Designing a nanobody against a YlxR family protein

The target was a YlxR family protein from Mycoplasmopsis phocirhinis, and the sequence used may represent only one domain of it. The site was a largely helical surface, with hydrophobic side chains set among charged and polar ones. Every structure here was computed, and every statement about binding was inferred from those models without any measurement.

Target sequence: MTKIERSSLVKRKCIITNQILEISNLIRFDYDKKNNQICLDLDKKLKGRGAYLLLNEQTWQQVLKTKALNRTFRTNVNRETYINIQHQLEEAKCLKKIE

Starting nanobody, a VHH of 116 residues: EVQLVESGGGLVQAGGSLRLSCAASGSISNALMIGWYRQAPGKQRVVVASIFGETDIDYSNSVKGRFTISRDNAKNTVYLQMNSLKPEDTAVYYCWLLSESLKSYWGQGTQVTVSS

Here is the predicted structure of the unmutated complex.
């Protein structure tokens, strides 16, 4: 398998919709268990445990409502962390309206 | 568009209480989140209390047990009851609203000063 084939074929499950999609269509959250840090990983460069989301207004609202990162990473993620990620998504203009 | 106006700040001695109010120009019943932030001198603005939907309330560890957030949808008003105040609670307090369309709205802030 070549590097290009591995990259183009990488698929992950969305933590909200449960759809399995190519990683290029998903945003990544990173959990660094050693330091107990959870953050938005837009560039997909971090090396912790990943969680992936097909991002739109409805799926992000569900992440906030259900505290999906707490469930996915099996750790307590405080509301401040979710709110900081919300602000980062606003700054990156990632939250577009769905038609 | 929603406008938010905070009131109720002031000077209080340590151990005292204050109640902040945040009046909204429109209905708050459909807001996804409502919260209070504070910004101490030389520090970044941080959330101290929030409500998701109507009843899912969270507090920062620094204020838990001392502060109570509440809302009155009929008056389009959000409150922060602050008890057992400490000098480290000194900050400008901002009201924040996150709409269902995920847009943030901010008040202009109210100063709270806690003297020792």

Residues are numbered sequentially along each chain, not by an antibody scheme. In the starting model, CDR2 of the nanobody faced target L64, K65, K67 and R79, while CDR3 ran across target E57, W60, Q61, Q86, E90 and L95. CDR1 contributed M33, which lay against target R79 and I83. The framework also took part, with V47 against target E80 and I83, and Y37 and W106 meeting target H87. All changes were made in the nanobody, each on the current lead, beginning with the starting design.

Candidate 1. L102N replaced a CDR3 leucine that nestled against target E57, W60 and L95 and made a backbone hydrogen bond to target Q86. The change was expected to reduce affinity. The asparagine found a hydrogen bond to the backbone of E57 but gave up the leucine's contacts. Elsewhere, binder L32 settled against target Q61, and binder S104 lost its backbone bond to target E90. A small amide is probably a poor cover for the nonpolar surface of W60 and L95. The starting design remained the lead.

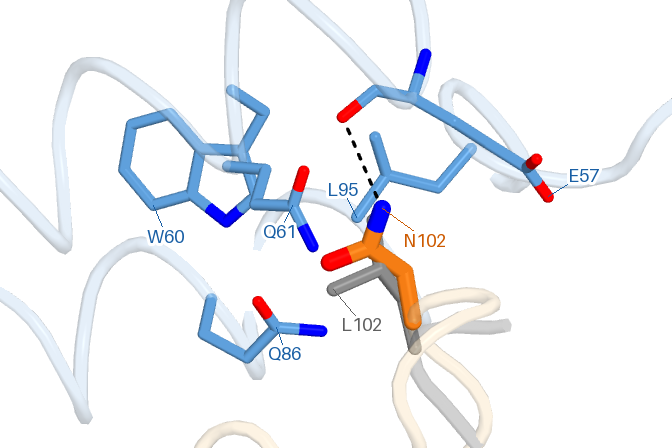
L102N beside target E57, W60, Q61, Q86 and L95, with the old side chain in gray, the new one in orange and target residues in blue. In every panel, a dashed line is a polar contact in that particular model; the text counts only contacts that most of the models share.

Candidate 2. L32Q+W96D+K103N altered CDR1 and CDR3 together. L32 had only grazed target Q61 and L64, and K103 had grazed target E90, whereas W96 lay against target I83 and H87. A large reduction in affinity was expected, and the complex could not be modelled with confidence. Trading a broad aromatic ring for a small carboxylate next to an isoleucine is the likeliest cause, though the three changes could not be separated.

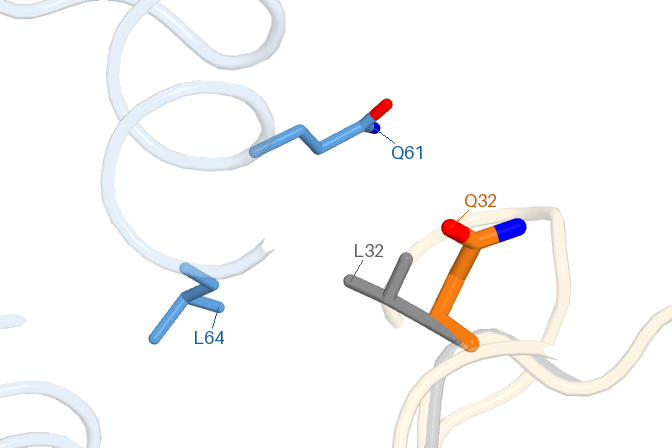
L32Q near target Q61 and L64, with the variant superimposed on the earlier design's pose.

Candidate 3. F52Y+W96L+S104K changed three residues in contact with the target. F52 in CDR2 touched target L64, K65 and R79, W96 covered target I83 and H87, and S104 hydrogen-bonded to target E90. This combination was expected to reduce affinity sharply, and no reliable pose emerged. Lysine might seem a natural partner for E90, but it is much longer than serine and may not suit so close an approach. The smaller side chain at 96 or the added hydroxyl at 52 could equally have been responsible.

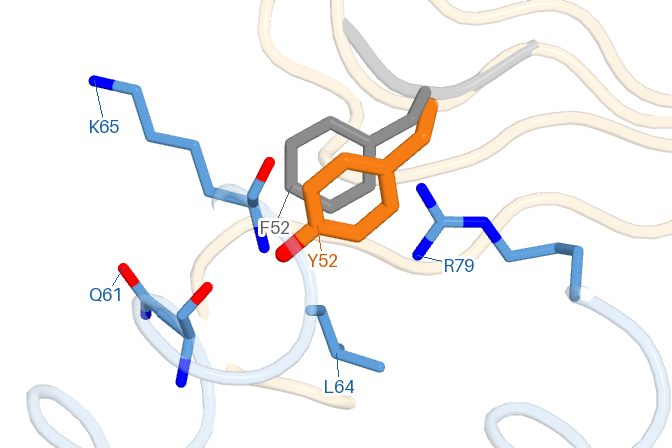
F52Y near target Q61, L64, K65 and R79, with the variant superimposed on the earlier design's pose.

Candidate 4. S101Q+L102F+S104R enlarged three CDR3 side chains. S101 had only brushed target E57, L102 occupied the patch at target W60 and L95, and S104 bonded to target E90. The expected affinity fell far below that of the current lead. With no trustworthy pose, I could only suspect that the extra bulk at 102 or 104 kept the loop from lying close to the helices. None of these changes was kept.

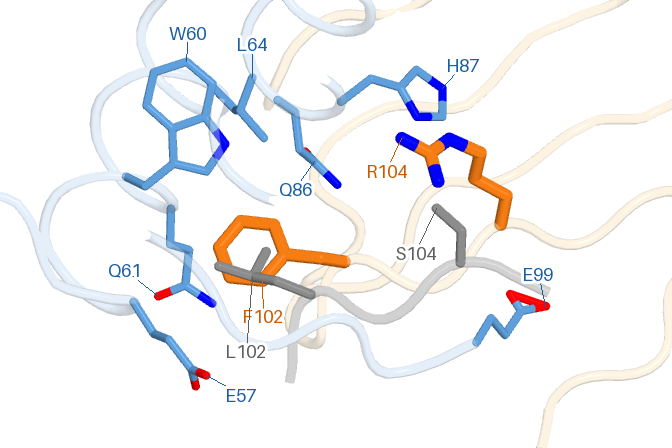
L102F and S104R among target E57, W60, Q61, L64, Q86, H87 and E99.

Candidate 5. E54Q+S101R+K103R involved residues at the margins of the interface. E54 in CDR2 had no consistent partner, while S101 and K103 lightly touched target E57 and E90, respectively. Together the changes were expected to enhance affinity. R101 now formed a salt bridge with E57, whereas Q54 still had no regular contact and R103 still only skimmed E90. The new ion pair was the visible difference, but the set also made the nanobody more positive, and no single change could be credited. All three were carried forward in the new lead.

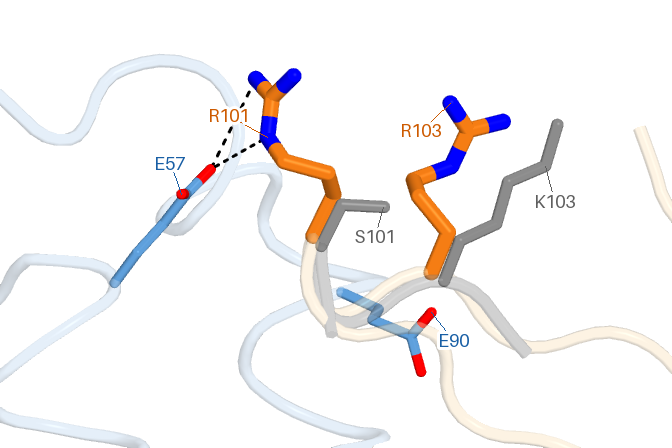
S101R and K103R with target E57 and E90.

Candidate 6. S50Y+D58M+E100S changed two CDR2 residues and one in CDR3. S50 sat just within reach of target R79 and I83, D58 formed salt bridges with target K67 and R79, and E100 bonded through its backbone to target Q61. The set was expected to reduce affinity greatly. Y50 pressed against R79 and I83, but M58 had no lasting contact, and binder M33 lost touch with R79. S100 kept the backbone bond. Removing a negative charge from this basic patch and crowding it with a ring may both have cost something.

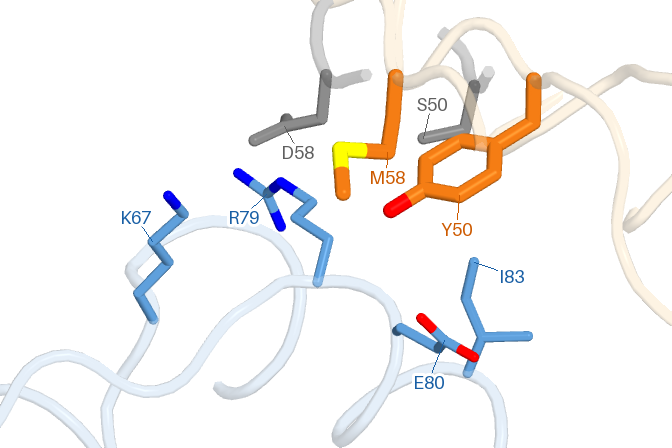
S50Y and D58M near target K67, R79, E80 and I83.

Candidate 7. E100Q removed the charge from the CDR3 residue whose backbone hydrogen-bonded to target Q61. Expected affinity was essentially unchanged. Glutamine preserved the same bond, which made sense for a contact that did not use the side chain. The current lead kept E100.

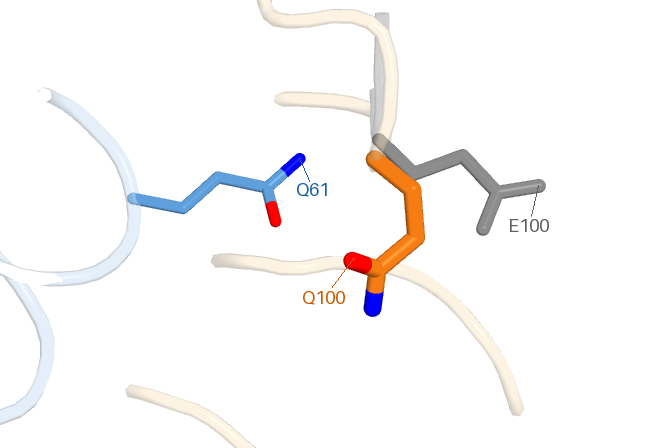
E100Q beside target Q61.

Candidate 8. F52L substituted a smaller aliphatic side chain for the CDR2 ring, which in the current lead rested against target L64 and K65. This single change was expected to enhance affinity. The leucine contacted L64 and R79, and its neighbours rearranged around that target arginine. Binder S50 gained a hydrogen bond to it and binder D56 gained a backbone hydrogen bond, while binder D58 lost its salt bridge to it. Leucine apparently kept the hydrophobic contact with L64 while letting CDR2 fit more closely around R79. This candidate became the current lead, with the three earlier changes retained.

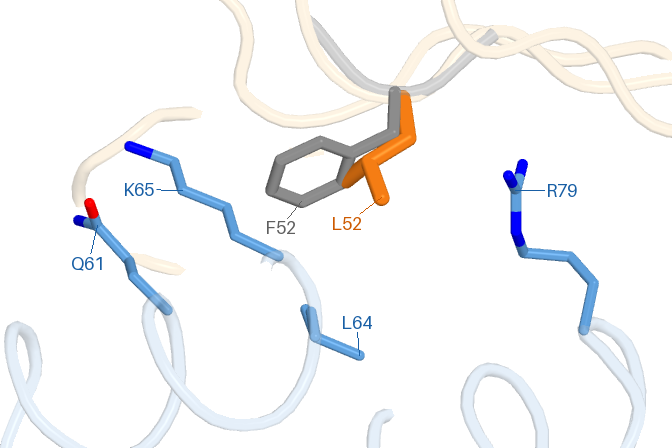
F52L with target Q61, L64, K65 and R79.

Candidate 9. L52P put proline in place of the leucine lying against target L64 and R79. A steep loss of affinity was expected, and the nanobody could no longer be placed confidently. Proline has a shorter reach, lacks a backbone NH and restricts the main chain, so it may have both given up the L64 contact and distorted CDR2.

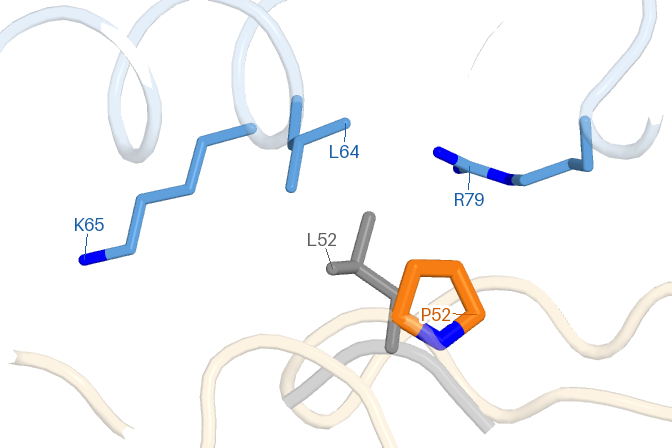
L52P near target L64, K65 and R79.

Candidate 10. E100Q was tried again, now in the lead carrying L52, where E100 still made its backbone bond to target Q61. Once more, no appreciable change in affinity was expected. This time the glutamine added a side-chain hydrogen bond to Q61. Such a bond may gain little when both partners could otherwise bond to water, and the change was not adopted.

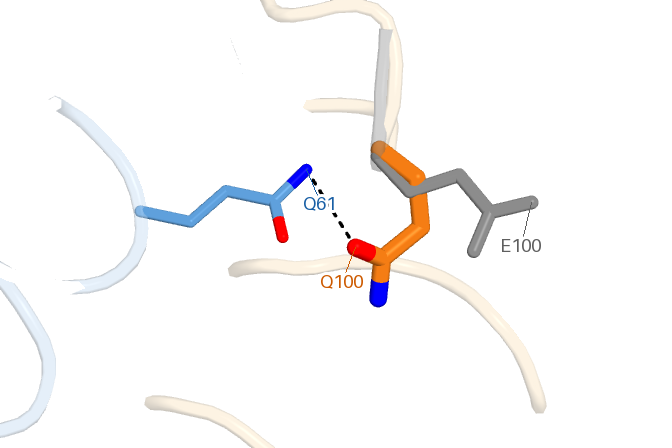
E100Q and target Q61.

Candidate 11. S50V replaced the CDR2 serine that now hydrogen-bonded to target R79. The change was expected to reduce affinity substantially. Valine touched target I83, binder M33 reached target L64, and binder D58 recovered its salt bridge with R79. However, the serine's bond was gone, along with the backbone bond from binder D56 to R79 and the contact of binder V47 with I83. A small hydroxyl at 50 seemed to support an arrangement around the arginine that added nonpolar contact could not replace.

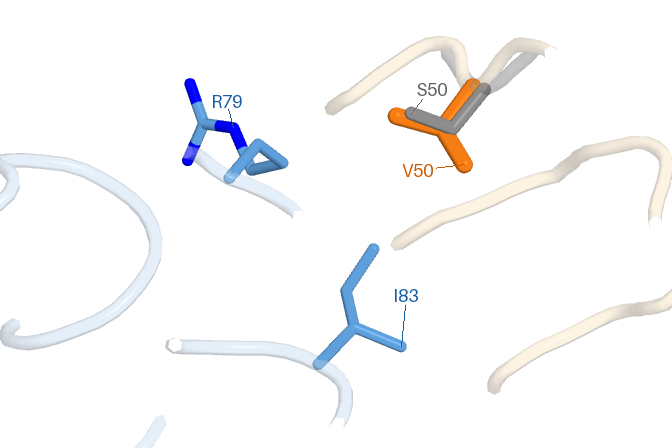
S50V beside target R79 and I83.

Candidate 12. S50Y+D56I+L102I touched both ends of the interface. S50 hydrogen-bonded to target R79, D56 held the same arginine by a salt bridge and a backbone bond, and L102 lay against target E57, W60 and L95. Affinity was expected to be far lower, and the modelling gave no dependable pose. Two polar partners of R79 had been removed at once, which could be explanation enough. The candidate therefore said little about whether isoleucine alone would be tolerated at 102.

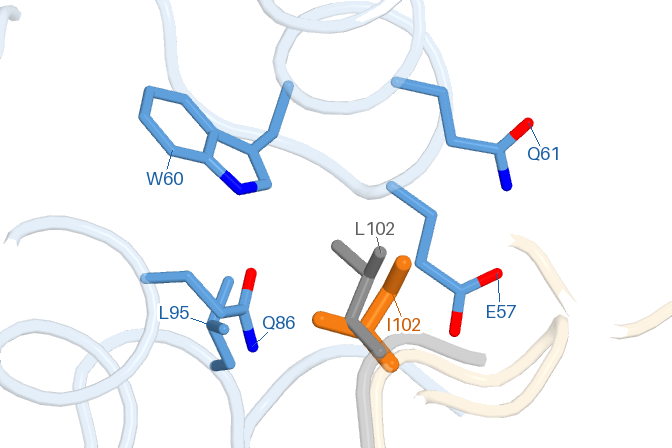
L102I near target E57, W60, Q61, Q86 and L95, with the variant superimposed on the earlier design's pose.

Candidate 13. T55D introduced a negative charge at a CDR2 position with no regular target contact. It was expected to leave affinity about where it was. The aspartate found no partner either, so being in the loop that faced the basic patch was apparently not enough to make the charge useful. The current lead kept T55.

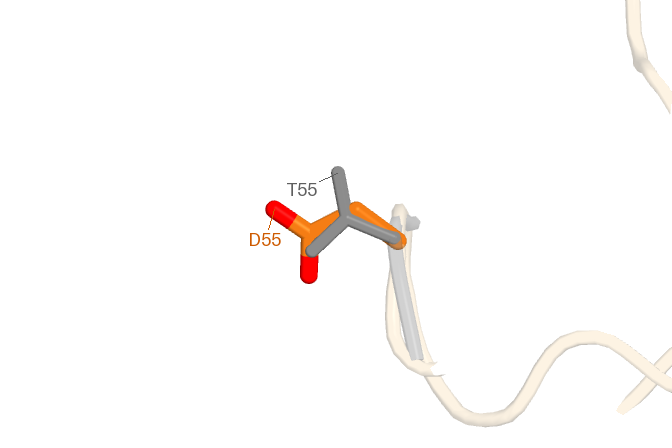
T55D, with no target residue close enough to be drawn.

Candidate 14. L52T placed a short, polar, beta-branched residue where leucine touched target L64 and R79. Here the expected reduction in affinity was large. Threonine kept contact with R79 but not L64. Binder S50 and the backbone of binder D56 lost their hydrogen bonds to R79, and binder L102 lost its backbone bond to target Q86. Binder D58 formed salt bridges with target K67 and R79, which did not compensate. Position 52 seemed to need enough nonpolar reach to meet L64 while holding the loop in place.

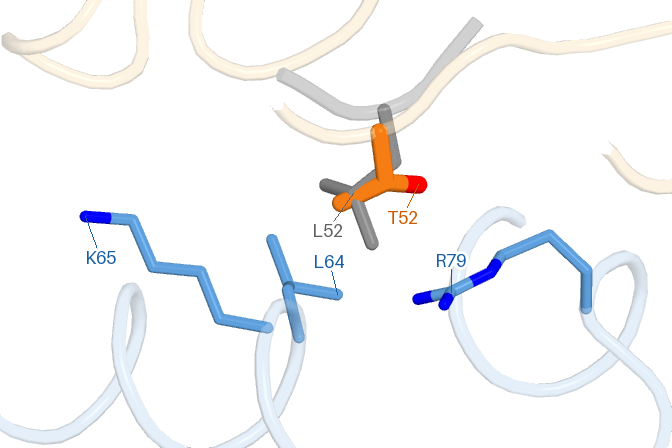
L52T with target L64, K65 and R79.

Candidate 15. S50Y+I51V+D58T changed three CDR2 residues around target R79. S50 hydrogen-bonded to it, I51 touched it only slightly, and D58 lay against it. The trio was expected to reduce affinity severely, and the pose was too uncertain to interpret. Every candidate containing Y50 had fared badly, consistent with a need for a small polar residue there, but tyrosine was never tested alone.

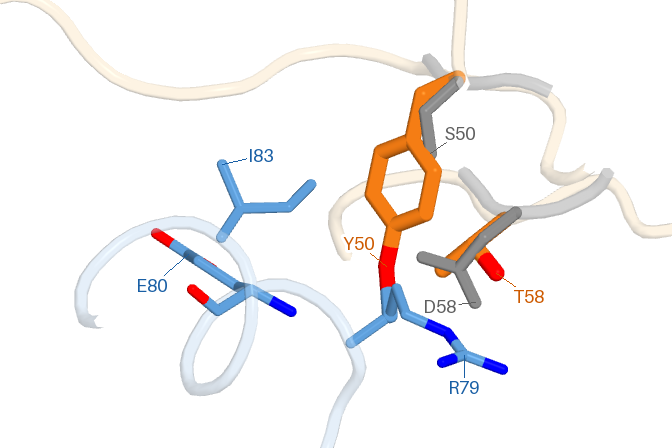
S50Y and D58T near target R79, E80 and I83.

Candidate 16. S29A+I34V+R101S combined two CDR1 changes with a reversion in CDR3. Neither S29 nor I34 had a consistent target contact, while R101 lay along target E57, formed a salt bridge with it and hydrogen-bonded to the backbone of target I98. The expected affinity was about the same as that of the current lead. A29 and V34 found no partners, and S101 merely brushed E57. Unless the CDR1 changes masked a loss, the arginine's contacts mattered less than they appeared to, which cautions against crediting them with the gain in candidate 5. The lead retained R101.

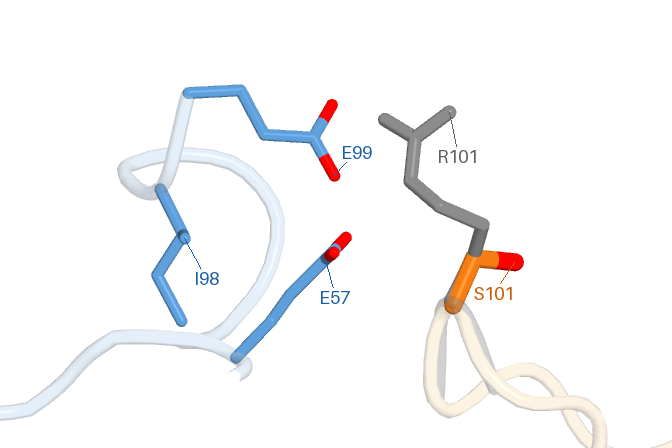
R101S near target E57, I98 and E99.

Candidate 17. D56P replaced the CDR2 aspartate that engaged target R79 through both a salt bridge and a backbone hydrogen bond. By itself, this change was expected to reduce affinity drastically, and no convincing complex was obtained. Proline removed the charge and constrained the backbone at the same time, so either could account for the result.

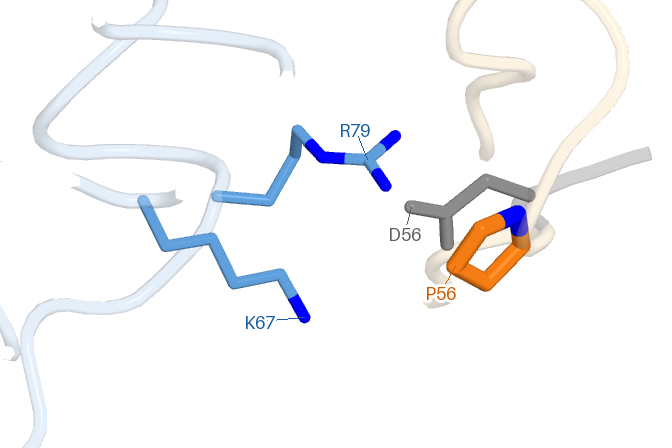
D56P near target K67 and R79, with the variant superimposed on the earlier design's pose.

Candidate 18. W96N+R101D+L102D put small polar or acidic residues into CDR3. W96 had covered target I83 and H87, R101 had paired with target E57, and L102 had rested against target E57, W60 and L95. Much weaker affinity was expected, with no reliable placement of the nanobody. The set stripped away two hydrophobic side chains and brought two carboxylates toward E57, so lost packing and charge repulsion were both plausible causes.

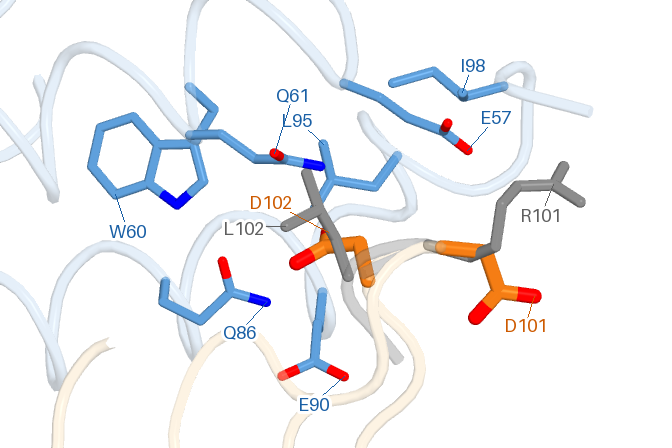
L102D and R101D near target E57, W60, Q61, Q86, E90, L95 and I98, with the variant superimposed on the earlier design's pose.

Candidate 19. M33Y+S50E+L52M changed three residues surrounding target R79. M33 touched it and target I83, S50 hydrogen-bonded to it, and L52 touched it and target L64. The combination was expected to reduce affinity by a wide margin. E50 did form a salt bridge with R79, but Y33 contacted L64 and R79 without reaching I83, M52 shifted to target K65, and binder V47 also lost I83. The new ion pair probably could not make up for the disturbed hydrophobic fit, though the individual effects remained unresolved.

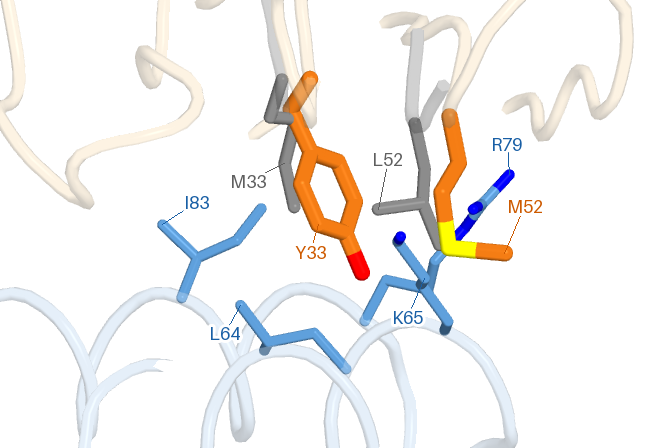
M33Y and L52M among target L64, K65, R79 and I83.

The best design overall was candidate 8, which differed from the start by F52L+E54Q+S101R+K103R. Its interface was modelled with confidence, and it was expected to have much higher affinity than the starting nanobody.

Final sequence: EVQLVESGGGLVQAGGSLRLSCAASGSISNALMIGWYRQAPGKQRVVVASILGQTDIDYSNSVKGRFTISRDNAKNTVYLQMNSLKPEDTAVYYCWLLSERLRSYWGQGTQVTVSS

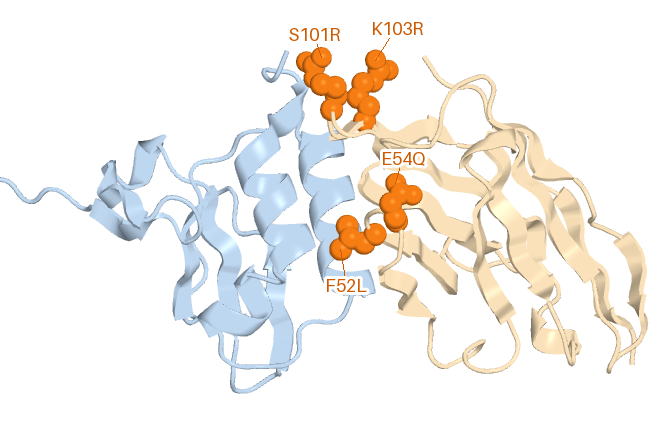
The whole final complex, with the target in pale blue, the nanobody in pale orange and the side chains that differ from the start as orange spheres.

Taken together, the predictions favored a binder that fitted closely around target R79 while covering the nearby hydrophobic surfaces. In CDR2, that meant a small hydroxyl at 50, an aspartate at 56 and a leucine at 52 reaching target L64, with D58 alongside the arginine. In CDR3, they favored leucine at 102 against target W60 and L95. They also supported keeping W96 against target I83 and H87, S104 bonded to target E90, and M33 in CDR1, although these were only changed in combinations. Binder Y37, V47, L98 and W106 contributed contacts but were never varied.

There was more freedom at binder position 100, which bonded through its backbone, at 101, where arginine and serine both seemed acceptable, and at 29, 34 and 55, which had no regular target contact. The predictions argued against proline at 52 or 56, threonine at 52, a nonpolar or bulky residue at 50, and small polar replacements for the hydrophobic residues of CDR3. They gave no reason to pursue an extra salt bridge or hydrogen bond at the expense of the fit around R79.